# Refining a minibinder against a DUF3291 domain-containing protein

The starting design is a helical minibinder of 94 residues that rests mainly its first and fourth helices and its C-terminal tail against the target, a DUF3291 domain-containing protein. Every structure and binding outcome here is predicted, not measured.

Target sequence: MNYHLAQVNVARMKGVSINDPEMKDFRDHTNEVNALAEQSKGFVWRDVFDENADPKPNALADEQVLINFSVWEDVQSLRAYTYTTFHTAIMKRQREWFKKYGEAHYALWWIKAGTTPTEKEAIERLAYLQKNGASQQAFTFKEVFEKPE

Starting binder: MSEIEKILDRILDLVYQLQKSDDKEERIRILDKMEEELEKLMELDPNHEELKEAIEEARKAVENGEDPKEEIWELYIVLADAGANLGQRAYAFQ

Predicted complex (target, then binder):
Amino acid sequence: MNYHLAQVNVARMKGVSINDPEMKDFRDHTNEVNALAEQSKGFVWRDVFDENADPKPNALADEQVLINFSVWEDVQSLRAYTYTTFHTAIMKRQREWFKKYGEAHYALWWIKAGTTPTEKEAIERLAYLQKNGASQQAFTFKEVFEKPE
Amino acid sequence: MSEIEKILDRILDLVYQLQKSDDKEERIRILDKMEEELEKLMELDPNHEELKEAIEEARKAVENGEDPKEEIWELYIVLADAGANLGQRAYAFQ
Repeated sequence: MNYHLAQVNVARMKGVSINDPEMKDFRDHTNEVNALAEQSKGFVWRDVFDENADPKPNALADEQVLINFSVWEDVQSLRAYTYTTFHTAIMKRQREWFKKYGEAHYALWWIKAGTTPTEKEAIERLAYLQKNGASQQAFTFKEVFEKPE
Repeated sequence: MSEIEKILDRILDLVYQLQKSDDKEERIRILDKMEEELEKLMELDPNHEELKEAIEEARKAVENGEDPKEEIWELYIVLADAGANLGQRAYAFQ
């Protein structure tokens, strides 16, 4: 059985929603950053929301929290993308758009290759990490667990 | 923003400068500045041994003439844990 790496990250916006004028500069960079991810070695899939659809509650029932999740072939592929200079240049600007989250804000886990997580599943993995710390069920770059056999 | 947070932000900026640099002498100067900021940080909050170790590993790589790429990645990871405000961006970028 082959496995891929899923990730979820959350961020609490200073604005009331992604459509708030305060978030415009962040939105303007989103296409470039997402294109970089899609071109990166080991990229598999990312969640894409329809900005023209009617707003709906996210899995945290909190419009100020952005939830992003994606799938990568392995941990090294995701690490290399995450810390590329282009991405870190934008990451340095996070304080312009986002508040501190106050607890673990991302989680990694293994999924069967060819599948994708739902938003609900991703948030459950994040919550598991927040409650229990790093484990085979959910982990971070600080403490990586090997894919299942 | 607290003084600790300001110091961590300055260290974060120095890590970014280190990442952009490809000159050994410049990298060493940047690491010297990071260690100065770390000293200030540890006077206010001594519980930053992981950050200290990550800076030391980056310095070893640079002094050995190596590319400190993975040591820089570890610095970003450790700073996120230390409260530097890095990772709050929508990870659709990931």

On binder helix 1, E5, D9 and D13 form salt bridges with target K100, R95 and K92, respectively, while L12, Y16 and Q19 lie along target residues 83 to 92. On helix 4, W73, Y76 and I77 surround target Y83, and D81 joins E50 of helix 3 in pairing with target K142. In the tail, R89, Y91 and F93 add further contacts.

Each step makes swaps in the parent, meaning the best design so far. Residues belong to the binder unless labelled as the target's.

## The helices and the base of the tail

Step 1 tests Y76F/I77N/R89N, which is predicted to be strongly affinity-reducing. The swaps remove a hydroxyl and a hydrophobic side chain beside target Y83, along with the arginine lying against target M91. No reliable pose emerges to show which change matters.

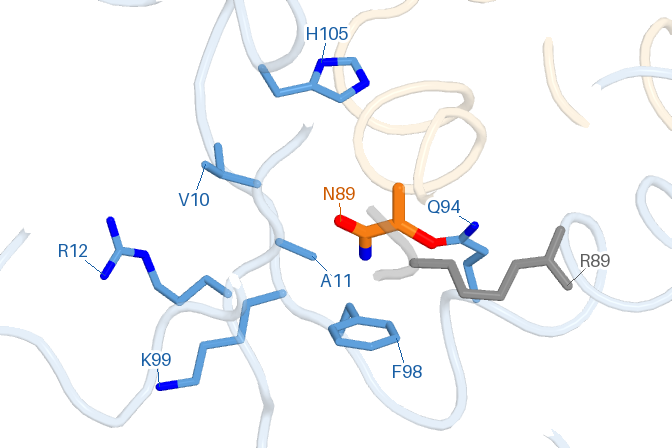
R89N near target Q94, F98 and H105, with the old side chain in gray, the new one in orange and target residues in blue. Here and below, any dashes link polar atoms that lie close in one sampled model; a bond that most other predictions lack is treated as absent in the text.

Introduced in step 2, D9L/G83A/R89N gives a severely compromised predicted affinity. Leucine cannot keep the salt bridge to target R95, while G83 has no stable contact to lose. The placement is again uncertain. Both variants so far contain R89N, but neither isolates it.

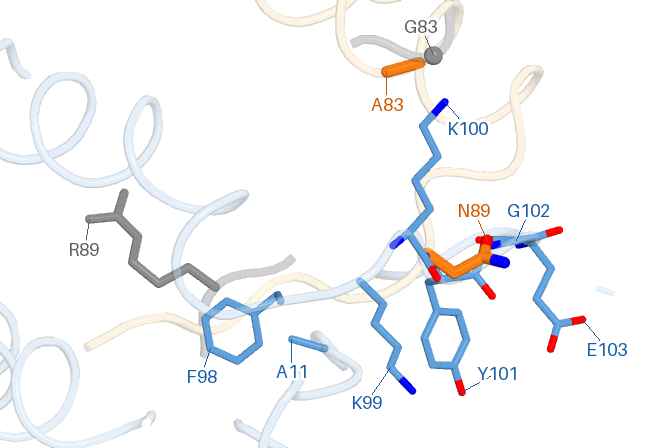
R89N and G83A laid onto the parent's pose, near target A11 and F98 to E103.

Step 3 puts R89P on the binder: predicted binding is up, making this the parent. Proline rests against target H87 instead of M91, and the pose shifts. G87 gains a backbone hydrogen bond to target M91, and Q88 replaces Y91 against target N9. Proline restricts the backbone, which may favor this arrangement of the tail.

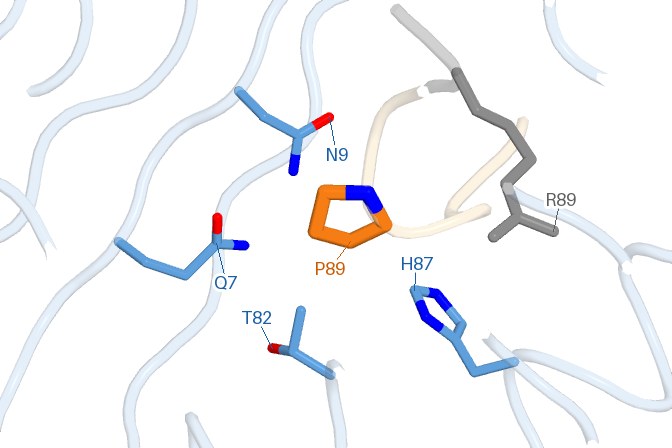
R89P near target N9, T82 and H87, with the old binder laid onto the new pose.

## The helical face and adjoining loop

In step 4, the modelled outcome of L12Y/W73F/I77Y is a loss. Y12 and Y77 add hydrogen bonds to target T88 and R79, but the smaller F73 no longer reaches target A80. Hydrogen bonds from E70 to target Q76 and from N85 to target Q94 also disappear, perhaps outweighing the gains.

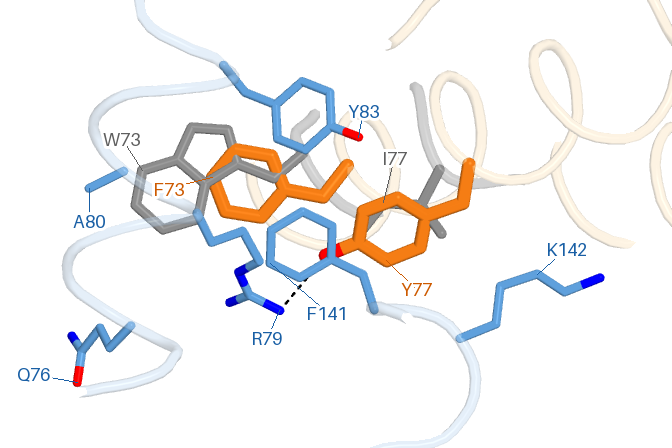
I77Y and W73F beside target R79, A80, Y83 and F141.

Step 5, E5D/Y16Q/Q88E, is computed to be sharply affinity-reducing. The shorter D5 pairs with target R95 instead of K100, and E88 loses target N9. Q16 meets only target H87, whereas tyrosine spans target T85, A89 and K92. The pose shifts and Q19 loses its hydrogen bond to target T88, suggesting that helix 1 sits less securely.

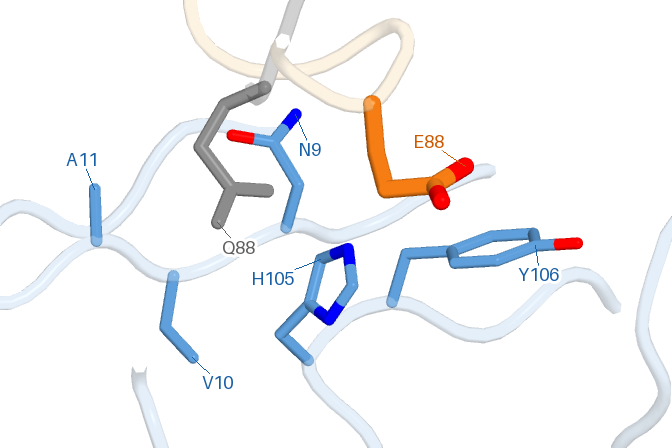
Q88E near target N9, H105 and Y106.

With W73K/D81N/G87L in step 6, expected affinity is badly compromised. The binder adopts a different pose, with L87 near target L78 and Y106. That packing apparently cannot replace the tryptophan ring on target Y83, the D81 salt bridge and the G87 backbone hydrogen bond.

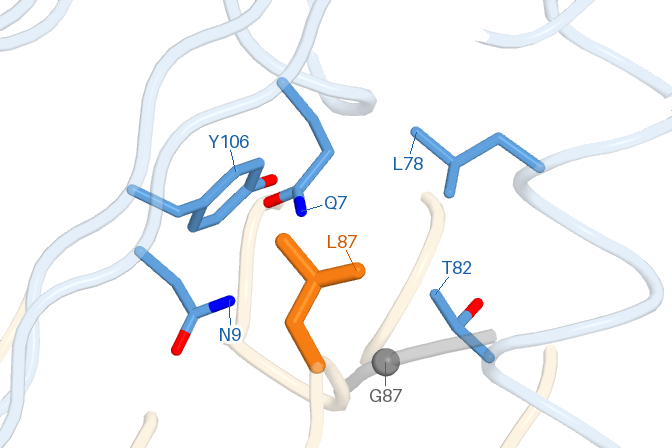
G87L among target L78, T82 and Y106, with the old binder laid onto the new pose.

Step 7 brings L12F/Y76M/I77Q: predicted binding is down against the parent. F12 adds contact with target M91, M76 keeps the same neighbors, and Q77 hydrogen-bonds to target R79 and F141. However, D81 loses its salt bridge to target K142, a possible cost of altering the nearby hydrophobic patch.

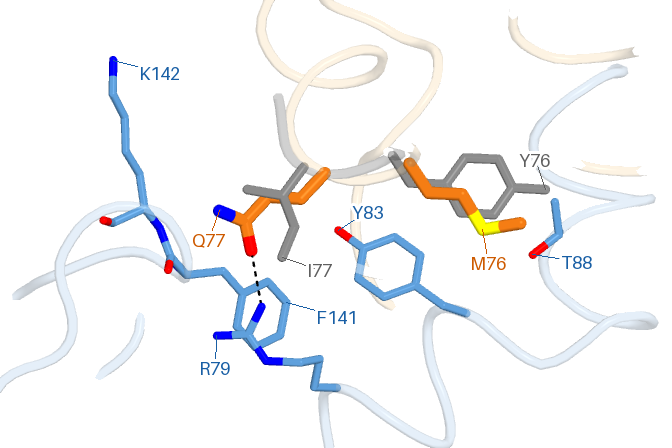
I77Q and Y76M beside target R79, Y83, T88 and F141.

For step 8, L12A/I77V/L86P, the computed result is a loss. A12 falls short of target K92, and V77 gives up target R79 and Y83. Proline may also distort the end of helix 4. In the shifted pose, E5 and Y16 lose contacts too.

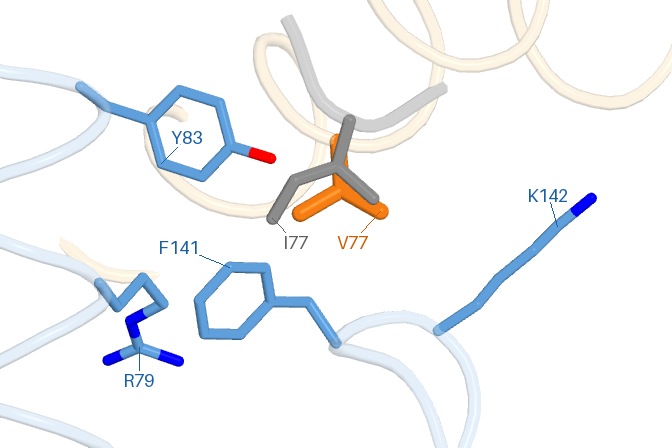
I77V near target R79, Y83, F141 and K142.

## Helix 1, the salt bridges and the tail

Step 9 tests D9L/Q19S/Y91R, predicted to be strongly affinity-reducing. D9 has no steady partner in this parent, but Q19 hydrogen-bonds to target Y83 and T88, and Y91 lies against target A37, N68 and Y81. Shortening the glutamine or charging the aromatic site could hurt, though there is no dependable pose to check.

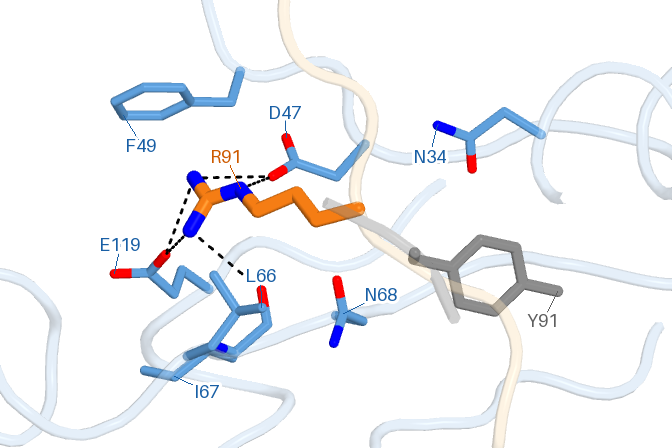
Y91R near target D47, F49 and N68.

Introduced in step 10, L12F/E50D/F93L improves predicted affinity, and all three swaps carry forward. The larger F12 covers target M91 as well as K92, and D50 keeps the salt bridge to target K142 while adding packing. L93 only grazes the surface, where phenylalanine meets target I18 and F49. The pose shifts and Y16 gains target T88, so a closer fit of helix 1 may explain the improvement.

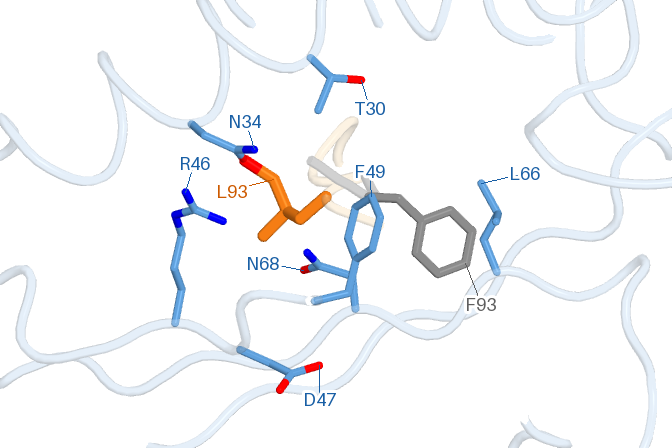
F93L near target T30, N34, R46 and F49.

Step 11 makes D13K/I77M/A92K: modelled binding is down. Reversing the charge at position 13 removes its salt bridge to target K92 and plausibly introduces repulsion. In a different pose, M77 leaves target Y83 and K142, and binder K92 loses the alanine's contact with target F26.

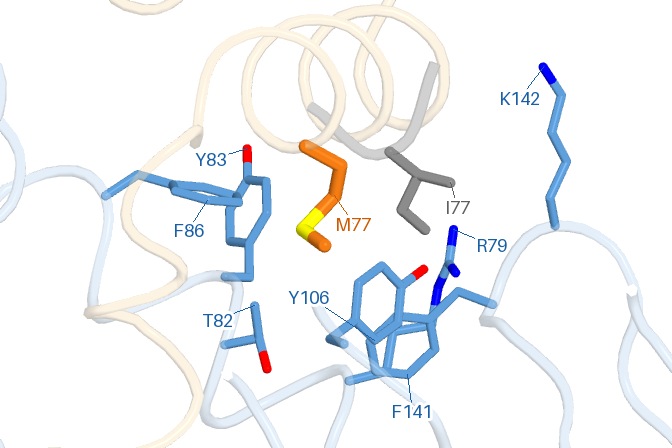
I77M near target Y83, F86, Y106 and F141.

The expected outcome of step 12, E5L/Y76R/L86V, is a large loss. Leucine cannot pair with target K100, arginine replaces a ring lying on target Y83 and T88, and valine generally suits helices less well than leucine. Without a trustworthy pose, these remain possible causes only.

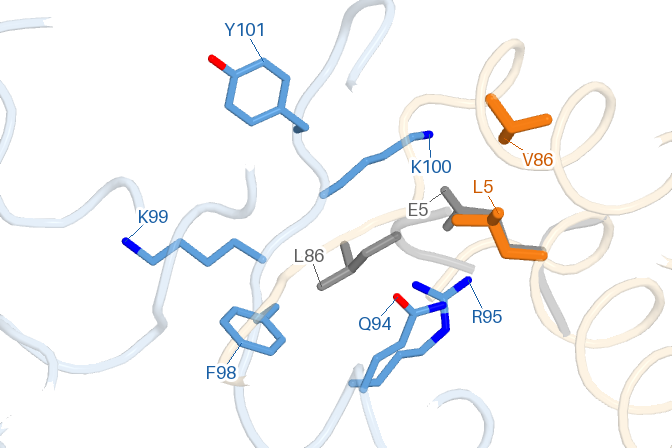
L86V and E5L laid onto the parent's pose, near target Q94, R95 and K100.

Step 13, Y16V/Q19R/A90K, is computed to be heavily affinity-reducing. The binder docks differently, with K90 forming salt bridges to target D47 and E119. Meanwhile V16 loses the tyrosine's broad packing, and R19 trades the glutamine's hydrogen-bond network for a bond to target H87. The new charge pairs seem poor compensation.

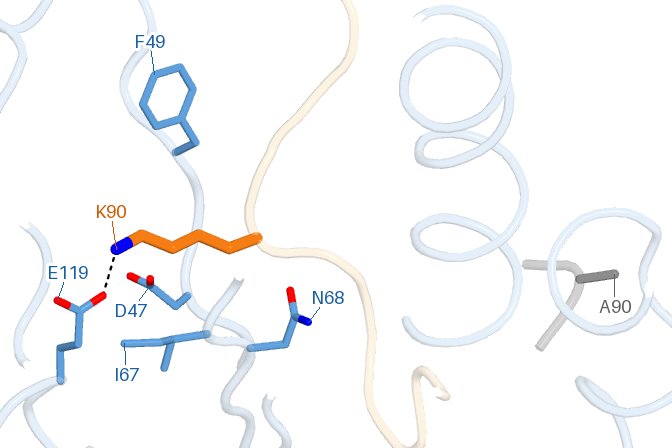
A90K near target D47, F49 and E119, with the old binder laid onto the new pose.

In step 14, F12L/P89R/L93F compromises predicted affinity. These swaps restore three starting residues. L12 loses target M91, and R89 leaves target H87 to sit near the similarly charged target R95. F93 gains packing around target Y106, apparently too little to offset those changes.

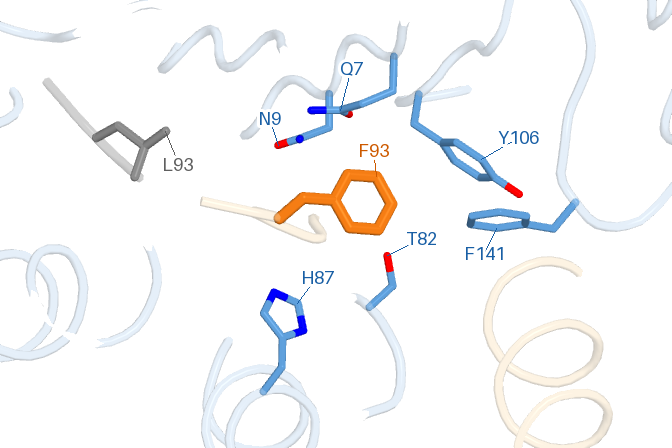
L93F near target N9, T82 and Y106, with the old binder laid onto the new pose.

## The end of helix 4 and the strand at target H105

Step 15 puts A84E on the binder: predicted binding is about flat, and the parent stays. Alanine's backbone hydrogen bond to target R95 gives way to packing along target A104 to Y106 and hydrogen bonds with target H105. The cost of stripping water from a carboxylate may cancel the benefit.

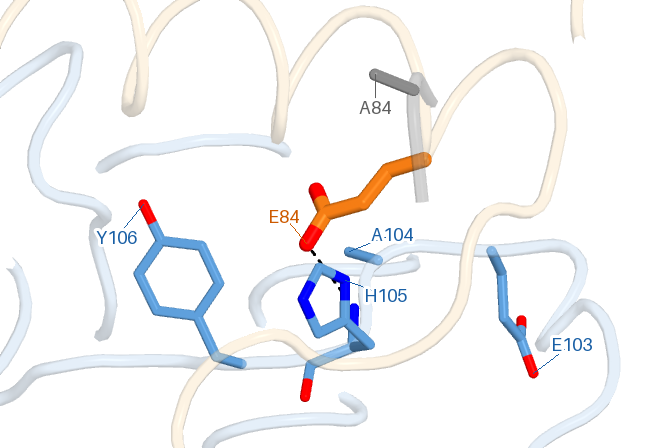
A84E beside target A104, H105 and Y106, with the old binder laid onto the new pose.

In step 16, the modelled outcome of A80I/A84E/Y91W is an improvement, and this variant becomes the parent. Where A80 hardly reaches the target, I80 meets target Y83 and M91. W91 exchanges the tyrosine's site near target N68 for target T82, H87, M91 and Y106, while E84 again bonds to target H105. Since A84E alone is neutral, the larger hydrophobic residues probably contribute, possibly in concert with it.

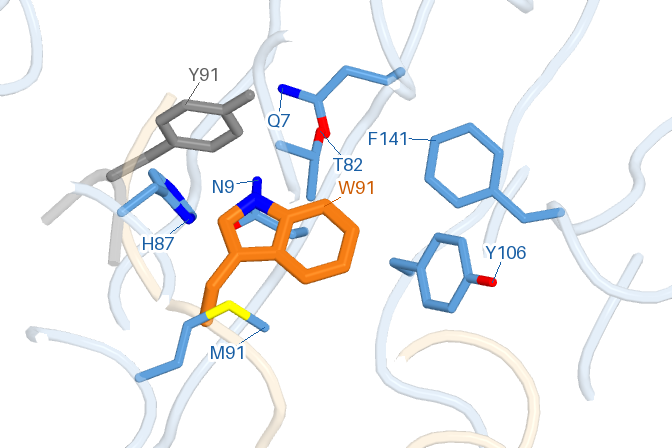
Y91W among target T82, H87, M91 and Y106, with the old binder laid onto the new pose.

Step 17 tests E84D/G87D/A90R, predicted to be affinity-reducing. D87 gains a salt bridge to target K100, but the shorter D84 keeps only a hydrogen bond to target H105, and R90 loses contact with that histidine. W91 also leaves target H87 and M91, suggesting a loosened tail.

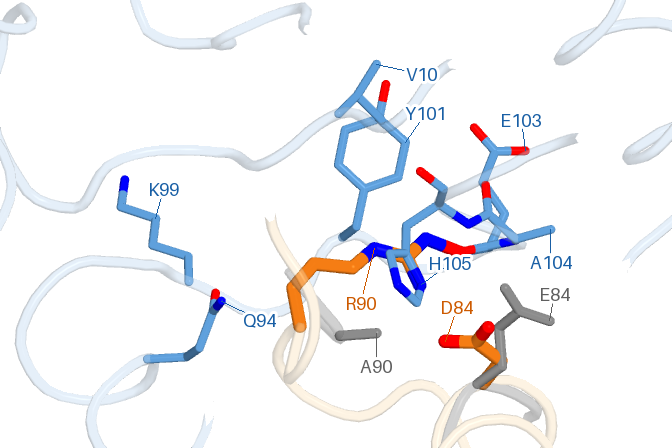
A90R and E84D near target E103, A104 and H105, with the old binder laid onto the new pose.

## The whole interface

The best design comes from step 16 and carries L12F/E50D/A80I/A84E/R89P/Y91W/F93L. It is predicted to bind far better than the start, with a confidently modelled interface.

Final binder: MSEIEKILDRIFDLVYQLQKSDDKEERIRILDKMEEELEKLMELDPNHEDLKEAIEEARKAVENGEDPKEEIWELYIVLIDAGENLGQPAWALQ

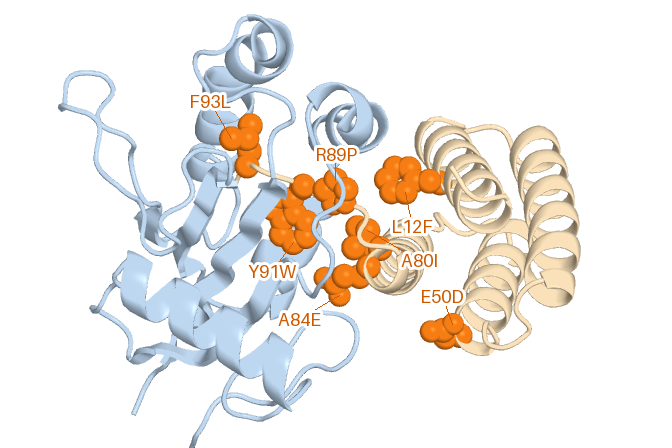
The final complex, with the target in pale blue, the binder in pale orange and side chains that differ from the start as orange spheres.

The predictions favor aromatic and branched hydrophobic side chains around target Y83, supplied by W73, Y76, I77 and I80. On helix 1, they favor rings at positions 12 and 16 beside target K92, and a hydrogen-bonding glutamine at 19. Acids at 5, 9, 13, 50 and 81 complement target K100, R95, K92 and K142. The preferred tail has proline at 89 and a large aromatic at 91, while glutamate at 84 fits target H105 without helping on its own.

The models argue against shrinking Y16, putting polar or charged residues in the patch around target Y83, removing paired acids, or adding positive charge to the tail. Most of this evidence comes from combined swaps, so it supports the overall pattern more firmly than any single choice of residue.